# Substitutions in a nanobody against a Pleurotus inhibitor I9 domain

The target is an inhibitor I9 domain-containing protein from the mushroom genus Pleurotus, and the sequence used here may be a single domain of it. The site spans strands and adjoining loops, where hydrophobic side chains lie alongside acidic and other polar ones.

Target sequence: MHVGHFIILFKPHVSLPEVKEYAKQILHQGGEITHEFDFIKGFAAALTDQSLQTLQSLRDNDIVDSIEPDQRVTTQG

Starting nanobody (VHH): QVQLQESGGGLVQPGGSLRLSCAASGSTFSPDVMGWYRQPPGKQREWVATISLSGRTLYADSVKGRFAISRDNAKNTVYLQMNDLKPEDTAVYYCNALLDNRLSWGQGTQVTVSS

Co-folded model of the target and the binder:
Amino acid sequence: MHVGHFIILFKPHVSLPEVKEYAKQILHQGGEITHEFDFIKGFAAALTDQSLQTLQSLRDNDIVDSIEPDQRVTTQG
Amino acid sequence: QVQLQESGGGLVQPGGSLRLSCAASGSTFSPDVMGWYRQPPGKQREWVATISLSGRTLYADSVKGRFAISRDNAKNTVYLQMNDLKPEDTAVYYCNALLDNRLSWGQGTQVTVSS
Repeated sequence: MHVGHFIILFKPHVSLPEVKEYAKQILHQGGEITHEFDFIKGFAAALTDQSLQTLQSLRDNDIVDSIEPDQRVTTQG
Repeated sequence: QVQLQESGGGLVQPGGSLRLSCAASGSTFSPDVMGWYRQPPGKQREWVATISLSGRTLYADSVKGRFAISRDNAKNTVYLQMNDLKPEDTAVYYCNALLDNRLSWGQGTQVTVSS
């Protein structure tokens, strides 16, 4: 069950291969990567509670810079 | 689909300042991410700065402390304040914007730092 759609941006020191590994972890936790960005370290994703908690932990550990709700997508329904 | 238009480039002496602007049009939503990249003469395009919709900023190490990115969501415009300019900052500067999972680029504006 997805709790919403988000835009996730990573800190500059995080490598592109690491960003891809984190995307795989989101998939394993039942999330869905809706788009991987060109020229921007980040992705758009539909997140579960578990995958959101993972990304929040990565933000607390200086890996993820921001987790922002996607304005164009509602999570209610 | 957004259209982007840069302005504010020009010729400036070392140590000078310029402010670049980039207006986004063609959408009712503010872009999720806006940013600046540059392409120095004879080199590949490189990242300069990024700003998220909520205003969180990221900078390349080479410009930290000298450049400041900002945005005005009411005008769908991103800015790059460039201070203490150096010859190595000479480049074509491009803005970009991410909306609806599509990345759009402007045409670029030339910045030349020369004595």

Residues are numbered sequentially along each chain, not by an antibody scheme. All structures and outcomes are predictions, with no binding measurements behind them. Each trial is made from, and compared with, the baseline, meaning the best design so far. The first baseline is the starting nanobody, which cannot be placed reliably on the target.

## Trial 1: L58F

L58F, in CDR2, ranks lower and is dropped. Neither the leucine nor the phenylalanine version has a dependable binding mode, so contacts cannot explain the difference.

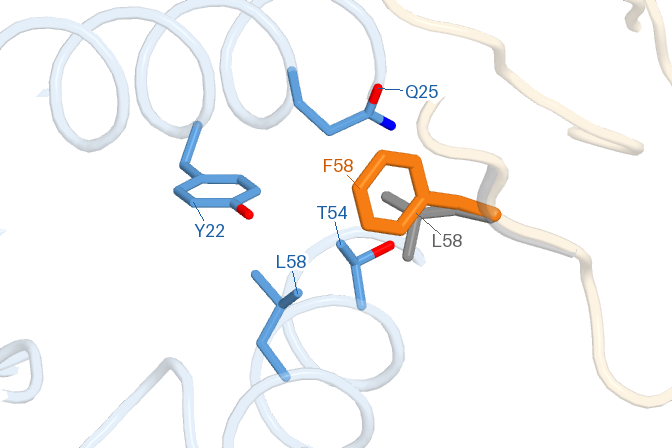
L58F with target Tyr22, Gln25, Thr54 and Leu58, the old binder laid onto the new pose (old side chain gray, new side chain orange, target residues blue). Each close-up shows one of several predicted models, with close polar atoms joined by dashes; only those that persist from model to model count as bonds in the text.

## Trial 2: L53V + R56S

Predicted binding is reduced by L53V + R56S, and the starting design remains the baseline. The pair shortens a hydrophobic side chain and removes a positive charge in CDR2. Placement on the target is still uncertain, and the effects of the two substitutions cannot be separated.

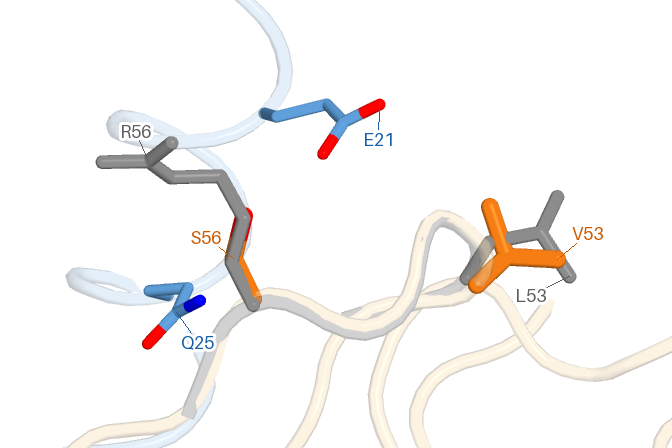
L53V + R56S with target Glu21 and Gln25, the old binder laid onto the new pose.

## Trial 3: D32S + S54L + L98Y

D32S + S54L + L98Y ranks higher and becomes the baseline, now with a well-defined pose. In CDR1, Ser32 rests against target Ile7 and hydrogen-bonds to target Asp70. In CDR2, Leu54 lies against target Glu68 and makes a backbone hydrogen bond to it. In CDR3, Tyr98 meets a patch formed by target Ile7, His35, Phe37 and Ala44.

Plausibly, the binder's former Asp32 is repelled by target Asp70, while a broad tyrosine ring covers the largely hydrophobic patch better than leucine can. The substitutions arrive together, however, so the gain belongs to the set.

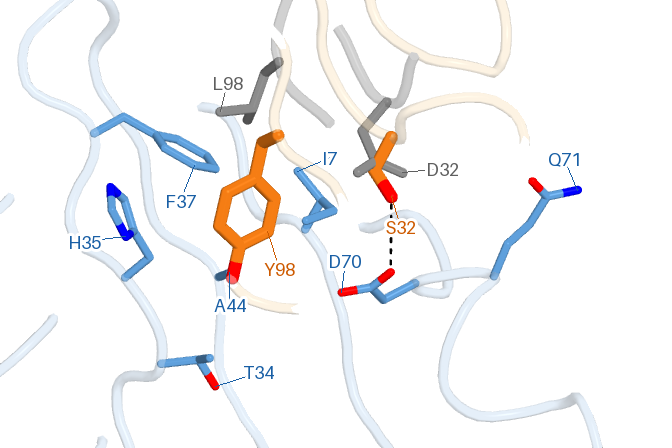
D32S + L98Y with target Ile7, His35, Phe37, Ala44 and Asp70.

## Trial 4: L58F

On this baseline, L58F improves predicted binding and is carried forward. Binder Leu58 touches target Pro12, whereas Phe58 sits against target Leu9 and Ile40, aliphatic side chains well suited to a nonpolar ring. Elsewhere, binder Ser32 gains a hydrogen bond to the backbone of target Gln71, binder Leu53 gains a backbone hydrogen bond to target Glu68, and binder Leu99 reaches target Gln71. Binder Leu103 loses contact with target Phe39.

The same substitution ranks lower in trial 1, which suggests that the ring helps only once the rest of the binder holds it near a suitable surface.

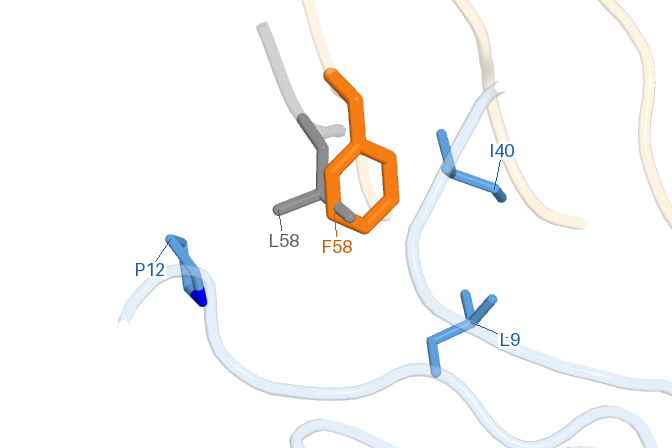
L58F with target Leu9, Pro12 and Ile40.

## Trial 5: S52D + N101K

The modelled interface deteriorates sharply with S52D + N101K, and the pair is discarded. In the baseline, Ser52 of CDR2 hydrogen-bonds to target Glu68, and Asn101 of CDR3 to target Arg72. The variant has no reliable pose. Each substitution would bring like charges together, aspartate beside glutamate and lysine beside arginine, so either or both could be responsible.

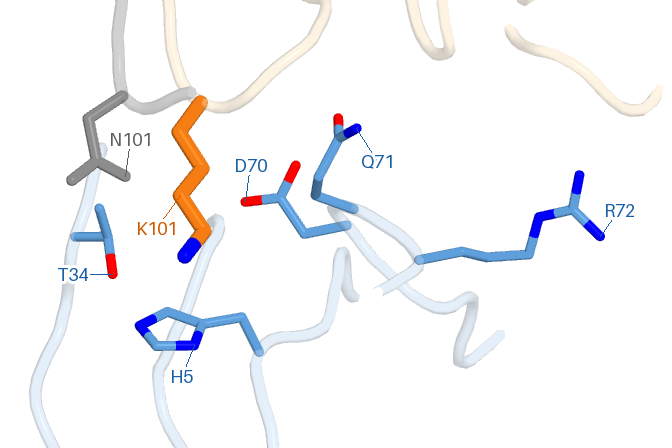
N101K with target His5, Thr34, Asp70, Gln71 and Arg72.

## Trial 6: S32Y

S32Y ranks far lower and is not kept. Binder Ser32 fits against target Ile7 while hydrogen-bonding to target Asp70 and the Gln71 backbone. With tyrosine there, the nanobody no longer docks convincingly. Tyrosine also has a hydroxyl, but carries it at the end of a bulky ring, probably too far out for the same partners and too large for the space.

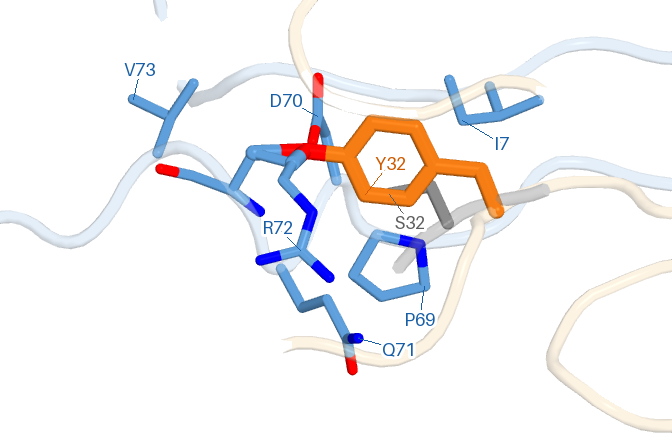
S32Y with target Ile7, Pro69, Asp70 and Gln71.

## Trial 7: S32D + S52Y + N101D

The predicted effect of S32D + S52Y + N101D is strongly negative, so the baseline stands. Binder Ser32, Ser52 and Asn101 all hydrogen-bond to the target's stretch from Glu68 to Arg72, and replacing them leaves the pose undefined. Restoring an acid near target Asp70 and crowding target Glu68 with a ring are both plausible causes. Binder Asp101 could in principle pair with target Arg72, but any such benefit is hidden in this combination.

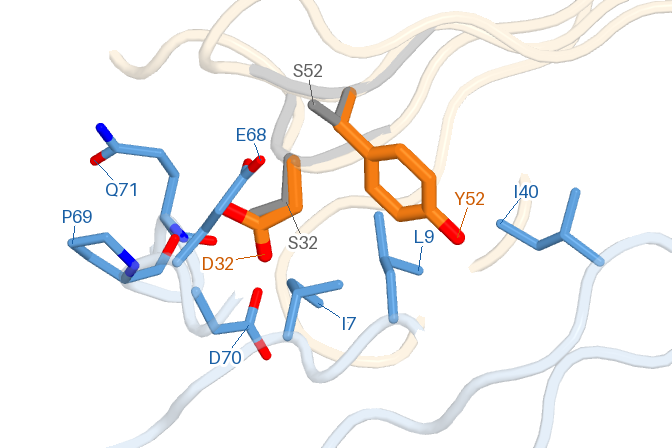
S32D + S52Y with target Ile7, Leu9, Ile40, Glu68 and Asp70, the variant laid onto the earlier design's pose.

## Trial 8: S32Y + L54H + L99Q

Predicted binding is greatly reduced by S32Y + L54H + L99Q, which is set aside. The baseline has the Ser32 hydrogen bonds, Leu54 against target Glu68, and CDR3 Leu99 against target Gln71, whereas the variant cannot be placed with confidence. Since S32Y alone is enough to unsettle the pose, this trial says little about the other two substitutions.

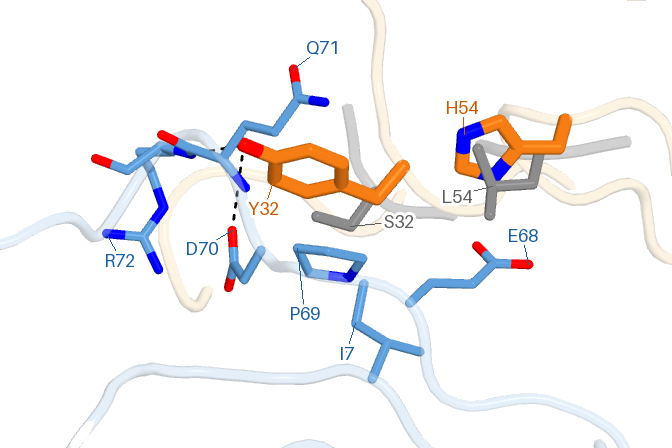
S32Y + L54H with target Ile7, Glu68, Asp70 and Gln71.

## Trial 9: F29D

F29D leaves predicted binding essentially unchanged, and the baseline keeps Phe29. This CDR1 ring lies against target Arg72 and Val73, while aspartate only grazes those residues and target Gln71. Either the ring contributes little, or attraction between the new acid and target Arg72 offsets the lost packing.

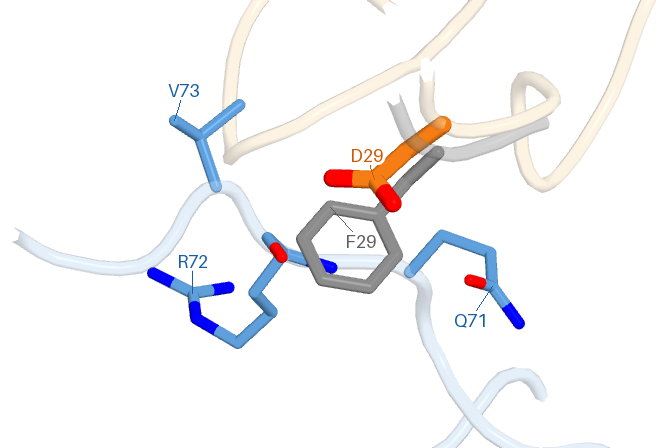
F29D with target Gln71, Arg72 and Val73.

## Trial 10: R56S

R56S on its own ranks lower and is dropped. Arg56 in CDR2 forms a salt bridge with target Asp65. Serine is short and neutral, and makes only glancing contact with target Asp65, Ser66 and Glu68. This acidic part of the site appears to favor a long, positively charged partner.

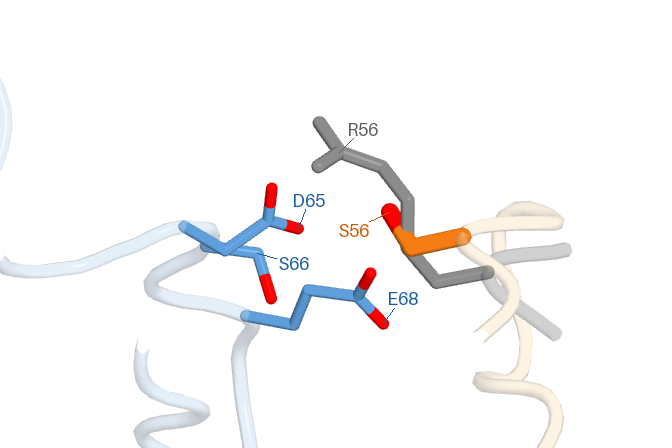
R56S with target Asp65, Ser66 and Glu68.

## Trial 11: S52N

With S52N the modelled interface deteriorates severely, so serine stays. Binder Ser52 hydrogen-bonds to target Glu68, and although asparagine can also donate hydrogen bonds, the variant has no dependable binding mode. Size or geometry is the likely constraint. That reading also fits the aspartate and tyrosine variants at this position, though both come with other substitutions.

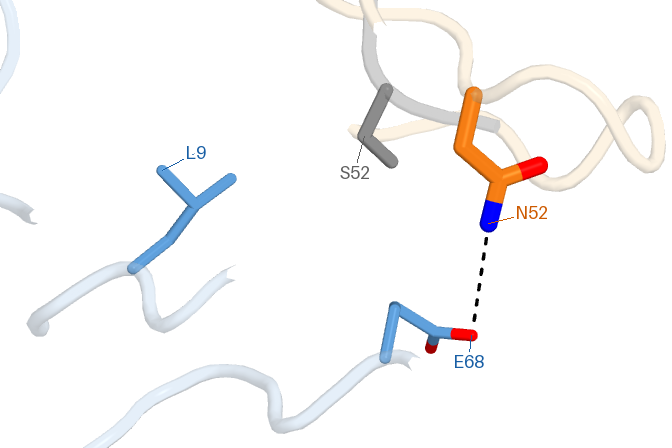
S52N with target Leu9 and Glu68.

## Trial 12: L53H + Y98V + N101R

L53H + Y98V + N101R ranks far below the baseline and is discarded. Beforehand, binder Leu53 engages target Glu68 and Gln71, binder Tyr98 covers the patch around target Phe37, and binder Asn101 hydrogen-bonds to target Arg72. Afterward, the pose is uncertain. Valine may be too small for the patch, arginine may repel target Arg72, and histidine may fit poorly in place of leucine, but the trial cannot distinguish among these.

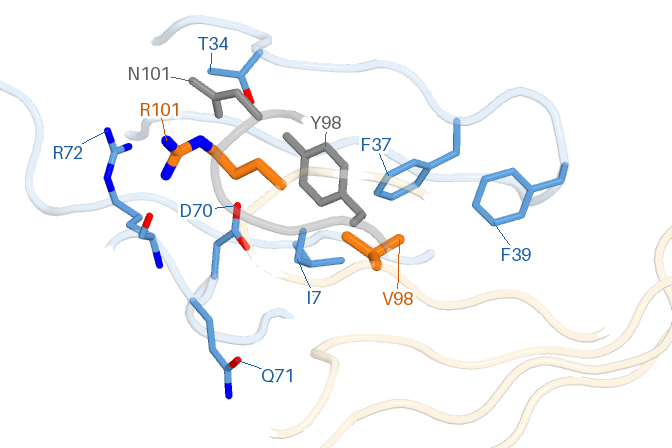
Y98V + N101R with target Ile7, Phe37, Phe39, Asp70 and Arg72.

## Trial 13: L54I

The predicted effect of L54I is negative, and leucine is retained. Both versions of this CDR2 residue lie against target Glu68 and make a backbone hydrogen bond to it, so the contacts do not explain the result. Isoleucine branches closer to the backbone and may suit the loop's shape less well.

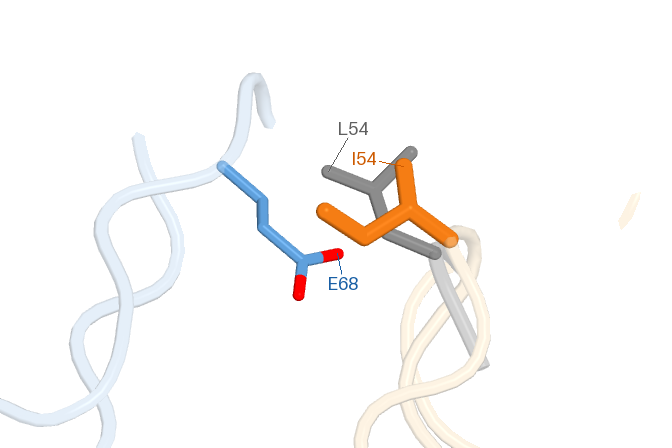
L54I with target Glu68.

## Trial 14: L103R

L103R reduces predicted binding and is not carried forward. Leu103 in CDR3 has no consistent contact with the target, whereas arginine reaches target His35 and forms a salt bridge with target Asp38. Binder Arg56 also gains contact with target Leu9. These additions do not account for the lower rank. Perhaps ordering a flexible, charged side chain and stripping away its water costs more than the salt bridge returns.

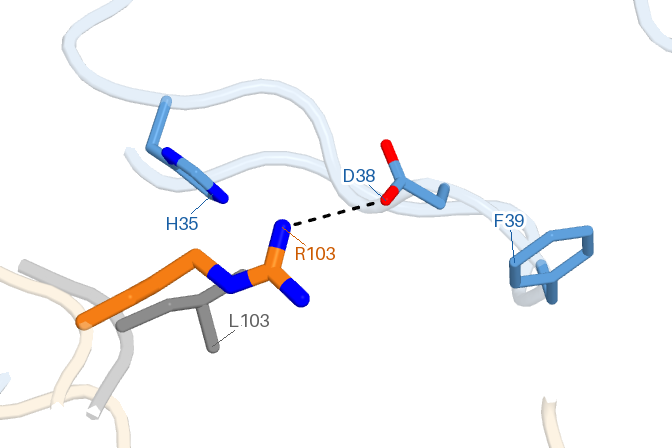
L103R with target His35, Asp38 and Phe39.

## Trial 15: D100G + L103N

The modelled interface improves with D100G + L103N, and both CDR3 substitutions enter the baseline. Binder Asp100 rests on target Val73, while Gly100 only brushes target Gln71, Arg72 and Val73. Binder Asn103 lightly touches target His35, where leucine has no steady partner, and binder Arg56 again picks up target Leu9.

Such light contacts offer little explanation. Glycine may let the loop bend more favorably and removes a charge near an acidic site, while asparagine replaces a hydrophobic side chain unused in binding. Neither is tested alone.

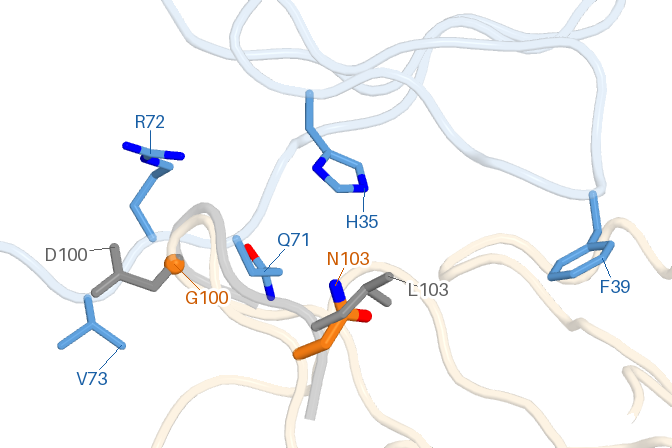
D100G + L103N with target His35, Phe39, Gln71, Arg72 and Val73.

## Trial 16: L99S

L99S ranks higher and is kept. Binder Leu99 lies against target Gln71 and Val73, whereas serine hydrogen-bonds to the backbone of that glutamine. Binder Gly100 gains a backbone hydrogen bond to target Asp70, and binder Val33 meets target Ile7, while binder Asn101 loses its hydrogen bond to target Arg72. A small polar side chain seems to let CDR3 settle against this target loop, whose backbone offers partners that leucine's side chain cannot use.

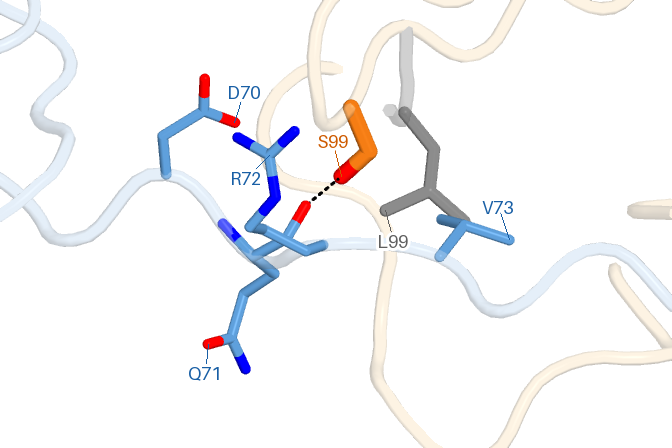
L99S with target Asp70, Gln71, Arg72 and Val73.

## Trial 17: V33M

The predicted effect of V33M is positive, and it joins the baseline. Val33 in CDR1 contacts target Ile7 and Phe37, while methionine keeps only Phe37. The contacts alone do not explain the gain, although the longer, more flexible side chain may fit the aromatic ring more closely.

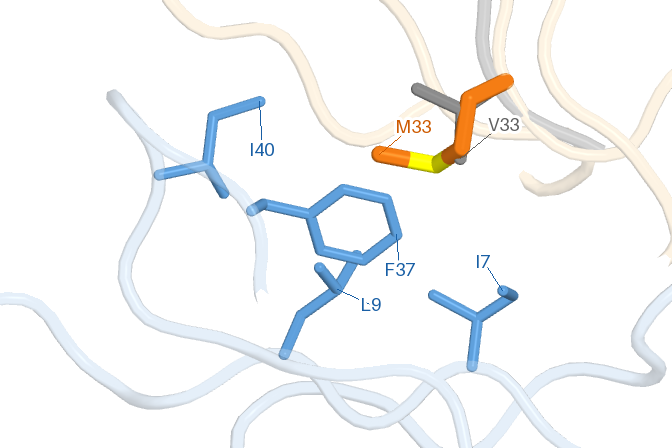
V33M with target Ile7, Leu9, Phe37 and Ile40.

## The resulting design

The best design carries D32S + V33M + S54L + L58F + L98Y + L99S + D100G + L103N. It ranks far higher than the starting nanobody, and its interface is predicted with confidence.

Final sequence: QVQLQESGGGLVQPGGSLRLSCAASGSTFSPSMMGWYRQPPGKQREWVATISLLGRTFYADSVKGRFAISRDNAKNTVYLQMNDLKPEDTAVYYCNAYSGNRNSWGQGTQVTVSS

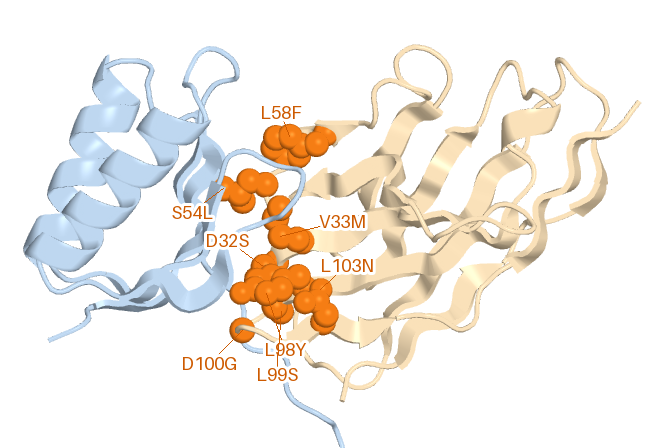
The whole final complex, with the target pale blue, the binder pale orange and the side chains that differ from the start as orange spheres.

## What this target wants from a binder

The predictions favor aromatic and hydrophobic side chains over the target's nonpolar surface. Binder Tyr98 covers target Ile7, His35, Phe37 and Ala44, binder Met33 also meets target Phe37, and binder Phe58 lies on target Leu9 and Ile40. The nanobody's framework residues Trp47 and Thr50, never varied here, contact target Phe39 and Ile40 respectively.

Along the target's stretch from Glu68 to Gln71, the models favor small side chains and backbone hydrogen bonds. The binder supplies serines at 32, 52 and 99, together with backbone bonding at Leu53, Leu54 and Gly100. They also favor arginine at binder position 56, opposite target Asp65. Binder position 29 appears more tolerant, accepting aspartate about as well as phenylalanine.

The clearest things to avoid are bulkier replacements for binder Ser32 and Ser52, and probably like charges facing target Glu68, Asp70 or Arg72. The predictions also disfavor isoleucine at binder position 54 and arginine at 103, so neither a conservative substitution nor an added salt bridge can be assumed to help.